# Reworking a minibinder against a phosphoribulokinase/uridine kinase domain

The starting design was a 64-residue minibinder that paired its strands with those of its target, a fungal phosphoribulokinase/uridine kinase domain-containing protein. All structures and outcomes here were computed, not measured.

Target: MKLAREFFAALCSGQPVKVPQYDKSAYSGKGDRVPESQWETVNSPGQPKIQVVIFEGWCVGFRYLSPVEVALKYNAPSRTLHQHDLAHLNYINERLQAYDVITDTFDAFIHIDAENIEWVYDWRLEQEAALRKQTGTGMTDDQVVKFVDAYYPAYELFADRVRNGLFPNKPRCQLRLIVGKDRRVKQTVII

Starting design: MTTKEQIAEFLKSVGISNSNPKVIFLEGFDASEFLEQVVDVFVENDYDFDDDDDDSDSIRLFTK

Modelled complex:
Amino acid sequence: MKLAREFFAALCSGQPVKVPQYDKSAYSGKGDRVPESQWETVNSPGQPKIQVVIFEGWCVGFRYLSPVEVALKYNAPSRTLHQHDLAHLNYINERLQAYDVITDTFDAFIHIDAENIEWVYDWRLEQEAALRKQTGTGMTDDQVVKFVDAYYPAYELFADRVRNGLFPNKPRCQLRLIVGKDRRVKQTVII
Amino acid sequence: MTTKEQIAEFLKSVGISNSNPKVIFLEGFDASEFLEQVVDVFVENDYDFDDDDDDSDSIRLFTK
């Protein structure tokens, strides 16, 4: 978090900054961190300045919910929330506040949303089945469902808040592309 | 309008084509396919990629 905050601050001010490399794993415990000496530098003197940054990331746009809101969603019908302890969901929710410093740097949001978020299970199953056909490796159907179950609670907790908009004081800075089951855009909404 | 045209119109209305550094967040299902369309919008408006950023799938950087 501190590294990401410093990166975006330097980048948006036009100062020279090295671009972090975190391409495969969470920055916890496995040691897949790319050495800083291999990071490229942008905004170097004499070079054109960065004018546009496109950032793609899961979870970064999820805004903290009050503990009351988390409890209300936990006690309502859901696919995955009851599989977890409420205390665990509150812990995850609390950690999201650290992302607000990054989310607050965004000027625009393009949100690719689904009419039915449960389709992520079907879509991931299709993706892994195709991978198995091409390479002979990939998750089984049961492994895929367990994999999606691990992150699906975040959609159940936060999707409504994301759909209401990330920019309460900046209207018309969020584009919601609503896709059908075939992954084609059926509707667009500017928030 | 096509999806790419709708994206282009949105980005113009936000002012992304202006001189100030701008951060665009992209999240969702099949985001890589839509990312290509967003990239195309900027390339069509004479923005250039940073040649050395191909190892990161989460960040794309453009100069003009």

The binder's first strand, Lys22 to Glu27, made backbone hydrogen bonds on both edges, along target Gln51 to Gly57 and Asp107 to Ile112. Its third strand also paired along target Gln51 to Glu56, while two helices covered hydrophobic side chains. Each round modified the best design so far, the parent, and its replacements were kept only if the variant ranked higher.

## Round 1: p.Ile24Leu, p.Leu26Phe, p.Ile59Met, p.Arg60Ala

Relative to the parent, these replacements were predicted to be detrimental to binding. The pose changed: binder Leu24 paired with target Val52 and Ile54 instead of Val53 and Phe55, and binder Phe26 lay against target Val19 and Phe55, away from Ile110 and Ile112. Keeping the first strand hydrophobic was not enough to preserve its register.

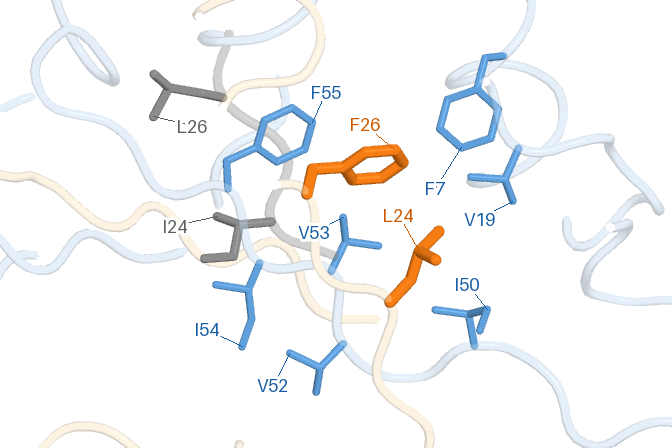
p.Ile24Leu and p.Leu26Phe near target Val19 and Ile54, parent overlaid on the new pose, with old side chains gray, new ones orange and target residues blue. Here and below, any dashes link polar atoms that lie close in one sampled model; the discussion ignores those that don't recur across predictions.

## Round 2: p.Asn18Lys, p.Leu26Glu, p.Glu27Lys, p.Val38His

When these went into the binder, predicted affinity fell sharply. The variant could not be placed reliably. Binder Leu26 had covered target Ile110 and Ile112, and binder Val38 had covered target Ile54, so polar replacements plausibly suited those greasy surfaces poorly.

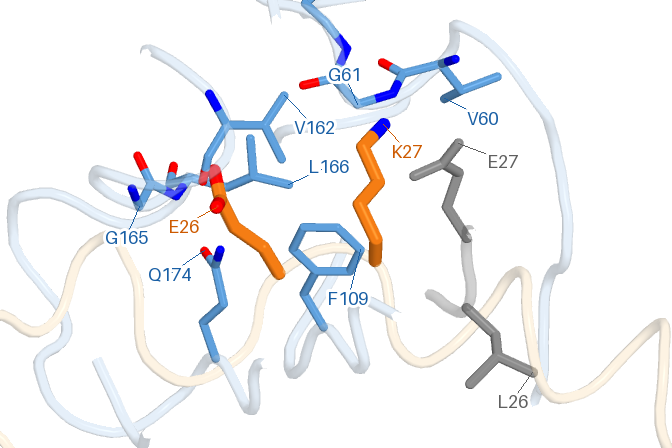
p.Leu26Glu and p.Glu27Lys overlaid on the parent's pose, near target Val60 and Phe109.

## Round 3: p.Ser19Asp, p.Glu27Gln, p.Arg60Tyr, p.Thr63Ser

Owing to this set, the modelled complex weakened. The binder sat differently, its Gln27 hydrogen-bonding to target Glu56 instead of pairing with Ile110 and Ile112. Binder Tyr60 lay among target phenylalanines, away from Ile54. With the whole pose altered, no single replacement could be blamed.

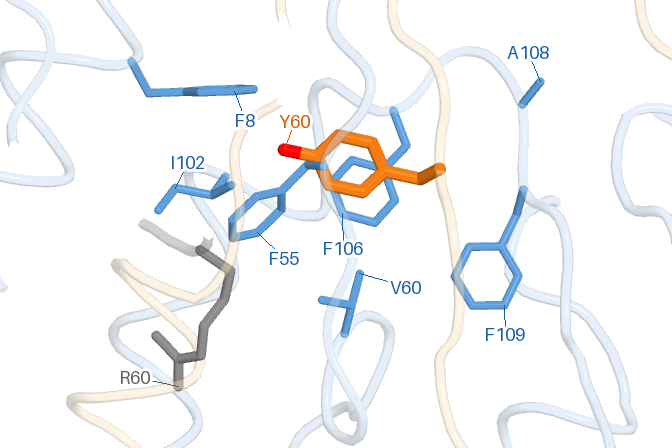
p.Arg60Tyr near target Phe55, Phe106 and Phe109, parent overlaid on the new pose.

## Round 4: p.Lys22Asn, p.Phe29Leu, p.Asp30Gly, p.Leu61Ile

This combination was predicted to be strongly detrimental. No dependable arrangement emerged. In the parent, Phe29 had reached target Val120, Trp123 and Tyr155, and binder Asp30 had formed a salt bridge with target Arg183. Removing ring and charge while adding a flexible glycine may have loosened that loop.

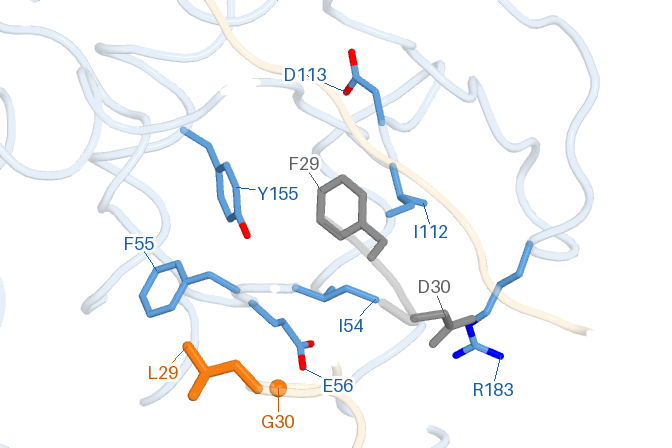
p.Phe29Leu and p.Asp30Gly overlaid on the parent's pose, near target Tyr155 and Arg183.

## Round 5: p.Phe10Ala, p.Phe25Met, p.Ser56Asp, p.Ser58Glu

With these in the binder, expected affinity fell. Binder Phe10 had spanned a patch including target Ala108, Ile110, Leu175 and Ile190, whereas alanine reached only Leu175. Binder Met25 kept its backbone bonds but lost target Phe55, Gly57 and Leu166. Uncovering the first patch was a plausible cost, though not tested alone.

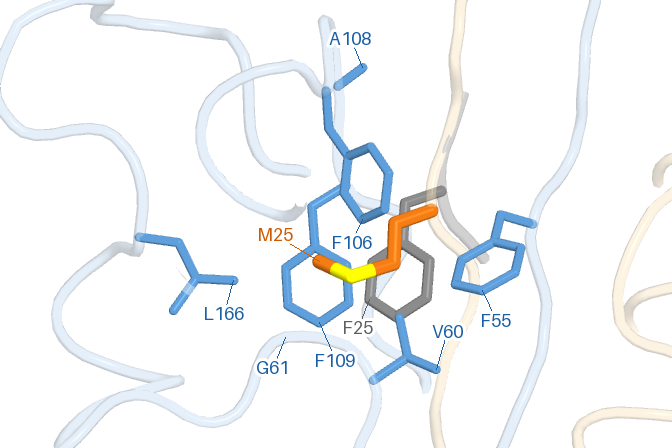
p.Phe25Met near target Val60, Phe106 and Phe109.

## Round 6: p.Ile16Val, p.Leu26Gln, p.Asp53Glu, p.Asp57Glu

These replacements weakened the computed complex. Binder Gln26 traded strand pairing and hydrophobic packing for a hydrogen bond to target His111, and binder Lys22 also lost its pairing. The other changes were conservative and peripheral, making the lost leucine the likeliest cause.

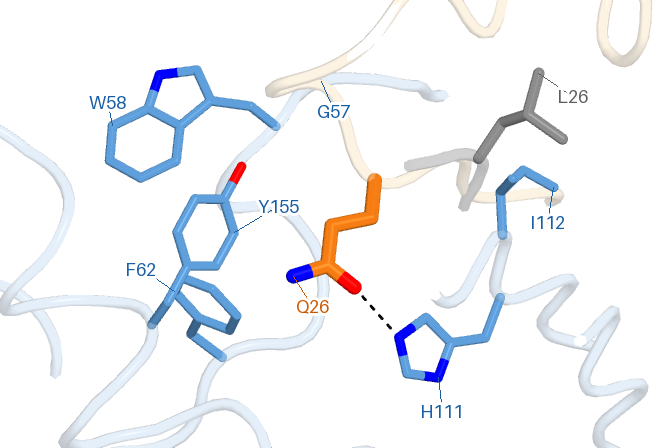
p.Leu26Gln near target His111 and Ile112, parent overlaid on the new pose.

## Round 7: p.Glu27Val, p.Phe62Gln

This pair was expected to harm binding relative to the parent. Both positions kept their backbone bonds, and binder Val27 added contact with target Val60. Binder Gln62, however, no longer covered target Ile54, suggesting that an amide was a poor substitute for the ring.

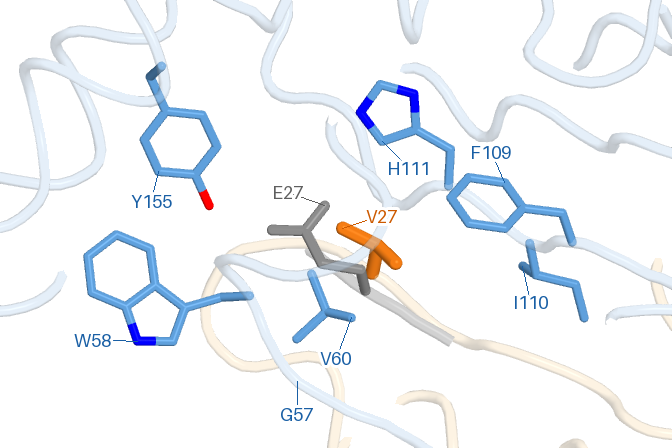
p.Glu27Val beside target Val60 and Phe109.

## Round 8: p.Thr3Leu, p.Phe29Tyr

When these were introduced, predicted affinity held, and the parent stayed. Binder Leu3 touched target Val185 as threonine had. Binder Tyr29 gained a hydrogen bond to target Gln127 but lost Ile112 and Tyr155, among others, perhaps an even trade.

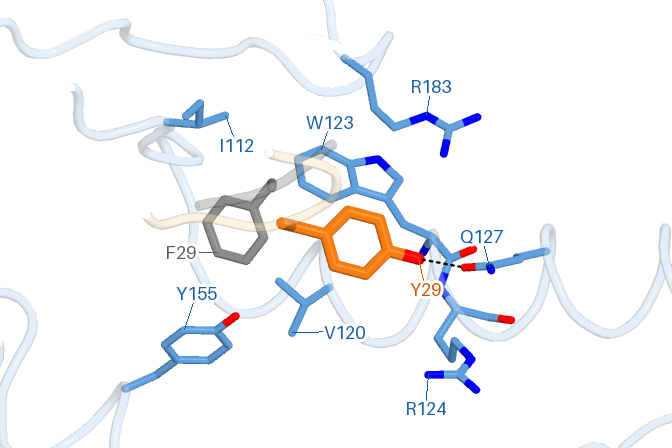
p.Phe29Tyr near target Val120, Trp123 and Gln127.

## Round 9: p.Phe29Leu, p.Phe34Met, p.Asp52Leu, p.Leu61Lys

Owing to these changes, the modelled complex weakened. Binder Leu29 and Met34 retained most of their partners, while binder Lys61 exchanged target Val53 for Val42. A charge in that hydrophobic spot may have hurt, as may the lost backbone bond between binder Leu26 and target Gly57.

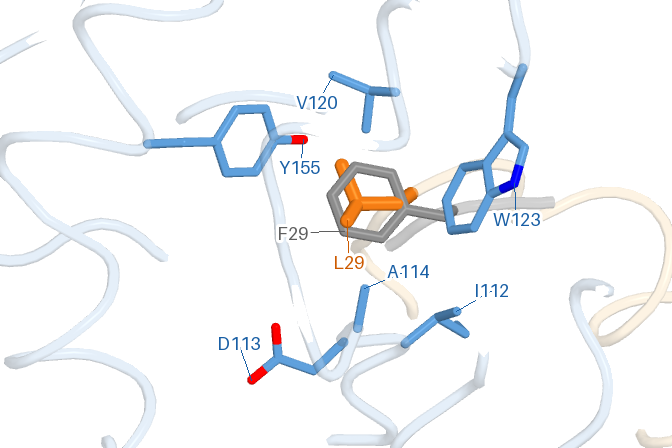
p.Phe29Leu near target Val120, Trp123 and Tyr155.

## Round 10: p.Asn20Lys, p.Phe25Ala

This pair was predicted to benefit binding, and the variant became the parent. Binder Lys20 made no lasting contact. Binder Ala25 touched less than the ring had, but retained its backbone bonds and its packing against target Phe106 and Phe109. Binder Glu27 gained a hydrogen bond to the backbone of target Cys59, so shedding bulk may have let the strand settle.

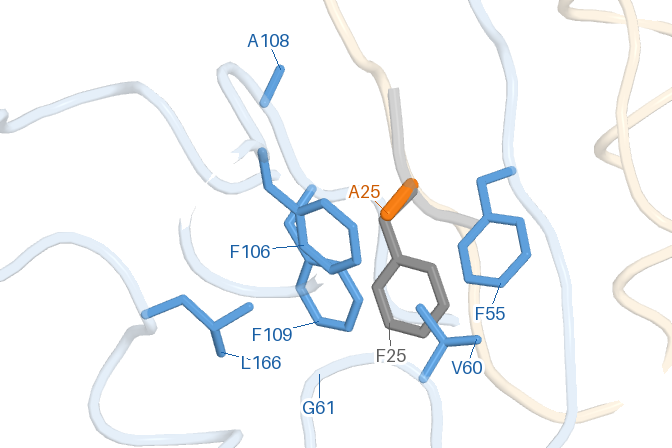
p.Phe25Ala beside target Phe106 and Phe109.

## Round 11: p.Val23Ser, p.Ile59Phe

With these in the new parent, computed affinity dropped steeply. In a changed pose, binder Ser23 lost valine's packing against target Thr105 and Phe106 and its pairing with Asp107 and Ala108. Binder Phe59 only grazed the target, where isoleucine had rested against Phe8 and Phe55. Both positions may prefer the strand-forming, beta-branched originals.

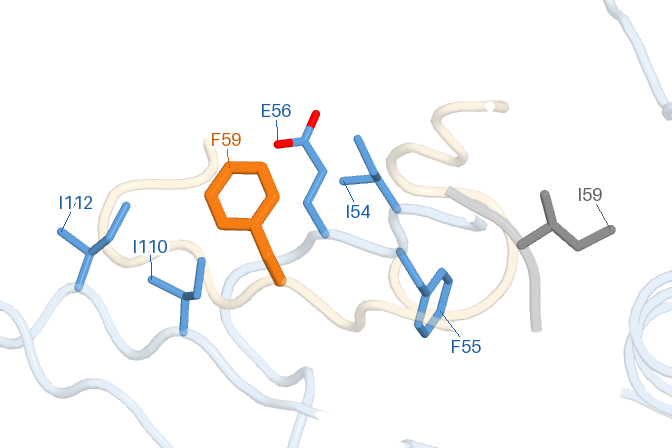
p.Ile59Phe near target Ile54 and Phe55, parent overlaid on the new pose.

## Round 12: p.Phe29Trp, p.Phe34Leu, p.Phe42Ile, p.Arg60Ile

These changes greatly weakened the predicted complex. No trustworthy pose remained to explain why. Tryptophan may have crowded the site near target Val120 and Tyr155, or losing binder Phe42 may have uncovered target Val52 and Ile54.

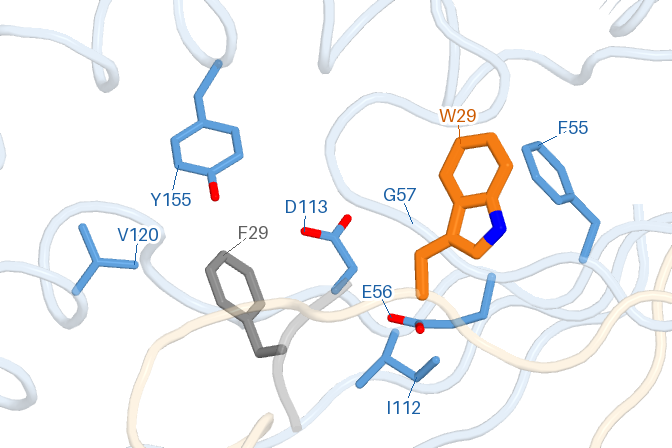
p.Phe29Trp overlaid on the parent's pose, near target Val120 and Tyr155.

## Round 13: p.Lys22Leu, p.Ile24Val, p.Glu27Gln, p.Phe34Glu

This set was expected to be beneficial and was carried forward. Binder Leu22 and Val24 preserved the strand pairing, and binder Gln27 hydrogen-bonded to the backbone of target Val60. A neutral amide was perhaps easier to bury there than glutamate. Binder Lys20 gained a salt bridge with target Asp107, while binder Glu34 kept target Ile112 but lost Leu177 and Val185.

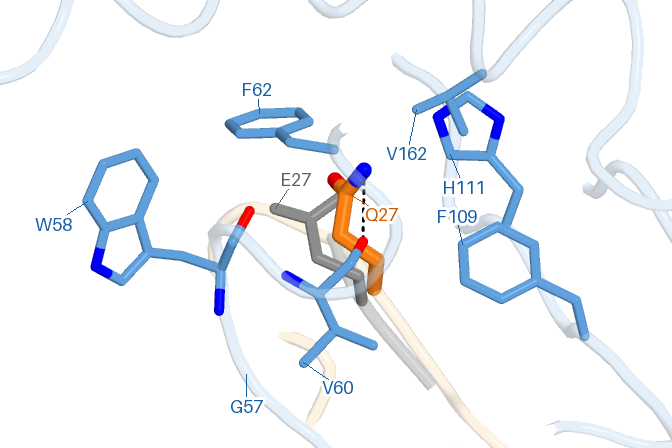
p.Glu27Gln near target Trp58, Val60 and Phe109.

## Round 14: p.Gln6Lys, p.Asp52Phe, p.Ser58Arg, p.Arg60Tyr

When these went in, predicted affinity rose, giving a new parent. Binder Phe52 settled against target Phe7 and Val19, where aspartate had found no stable partner, and binder Asp54 gained a salt bridge with target Arg33. These additions seemed the likeliest explanation, since binder positions 58 and 60 kept their contacts and Lys6 lost a hydrogen bond to target Thr188.

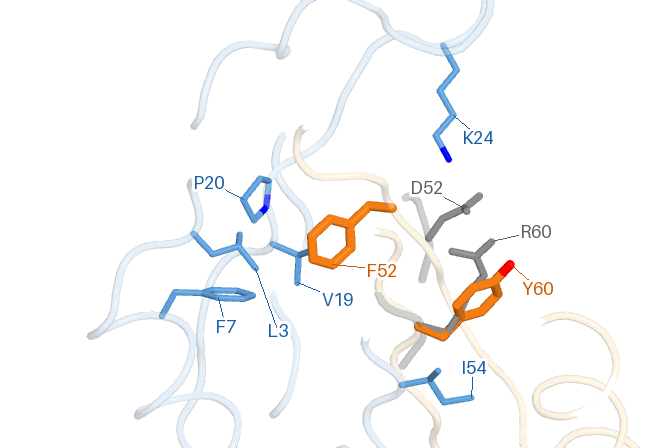
p.Arg60Tyr and p.Asp52Phe with target Ile54, Phe7 and Val19.

## Round 15: p.Lys6Phe, p.Lys20Arg, p.Asp30Asn, p.Asp50Ser

After these replacements, the modelled complex was about as stable as before, and the parent was retained. Binder Arg20 kept the bridge to target Asp107 and added a bond to the Thr105 backbone. Binder Ser50 removed a repulsion with target Glu40, but packing was lost elsewhere, possibly offsetting the gains.

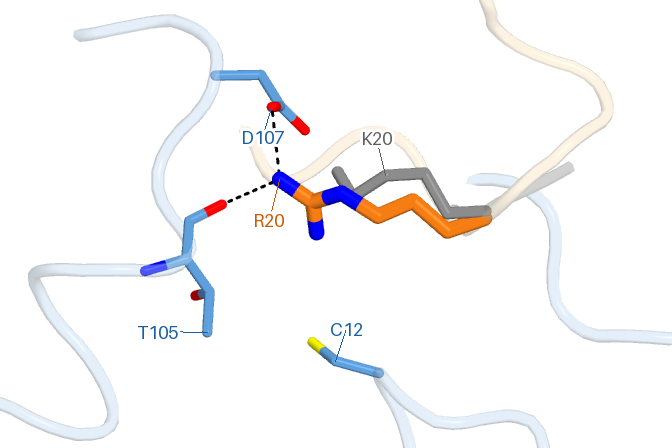
p.Lys20Arg near target Thr105 and Asp107.

## Round 16: p.Leu22Ala, p.Phe42Arg, p.Arg58Ala, p.Lys64Leu

Relative to the parent, this set was predicted to be severely detrimental. The pose shifted, although both alanines kept their backbone bonds. Binder Arg42 abandoned target Val52 and Ile54 and approached the like-charged Lys24, which probably contributed to the loss.

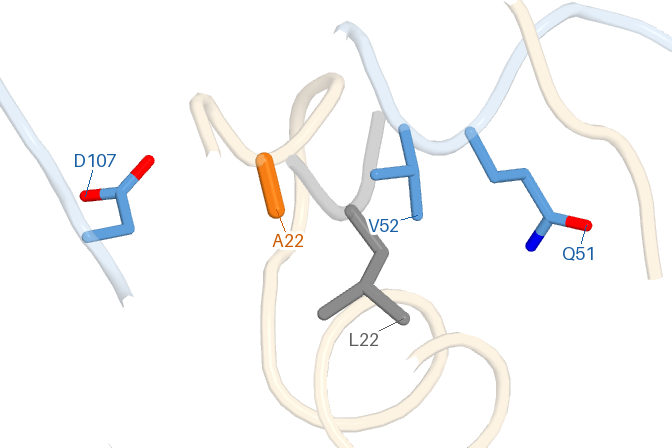
p.Leu22Ala near target Gln51, Val52 and Asp107.

## Round 17: p.Leu61Asn, p.Phe62Val

With this pair in place, expected affinity fell. Binder Leu61 had touched target Leu11, Val19, Ile50 and Val53, of which asparagine kept only Ile50. Binder Val62 retained its pairing but lost target Ile54, as glutamine had, again suggesting that backbone bonds needed hydrophobic support.

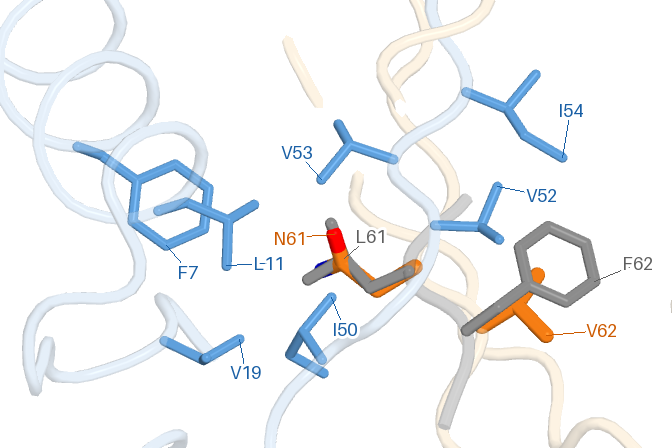
p.Phe62Val and p.Leu61Asn near target Ile50, Val52 and Ile54.

## The final design and what the target wants

The best design came from round 14 and was predicted to bind far better than the start, carrying the replacements of rounds 10, 13 and 14.

Final design: MTTKEKIAEFLKSVGISNSKPLVVALQGFDASEELEQVVDVFVENDYDFDDFDDDSDRIYLFTK

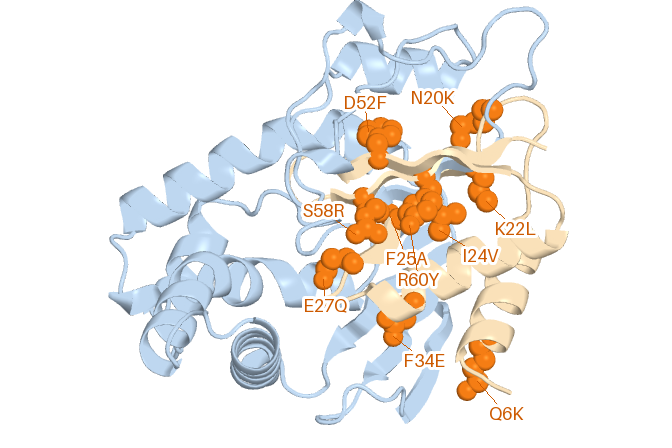
The final complex, with the target pale blue, the binder pale orange and side chains changed from the start as orange spheres.

The predictions favored a binder that preserved backbone pairing through positions 22 to 27 and 58 to 62, supported by hydrophobic Val23, Leu26, Ile59 and Leu61. They also favored aromatic rings: binder Phe10 over target Ile110 and Leu175, binder Phe42 and Phe62 over target Val52 and Ile54, and phenylalanine or tyrosine at binder position 29 beside target Trp123.

Improvements came with a small residue at binder position 25, a neutral amide at 27, a ring at 52 and a positive charge at 20 facing target Asp107. None was tested alone, and context mattered, since p.Glu27Gln and p.Arg60Tyr appeared in both losing and winning sets. Not every ring was needed, as binder Phe25 and Phe34 both went. The predictions did consistently disfavor sets that put polar or charged side chains at binder positions 23, 26, 38, 42, 61 or 62, or that pulled the strands out of register.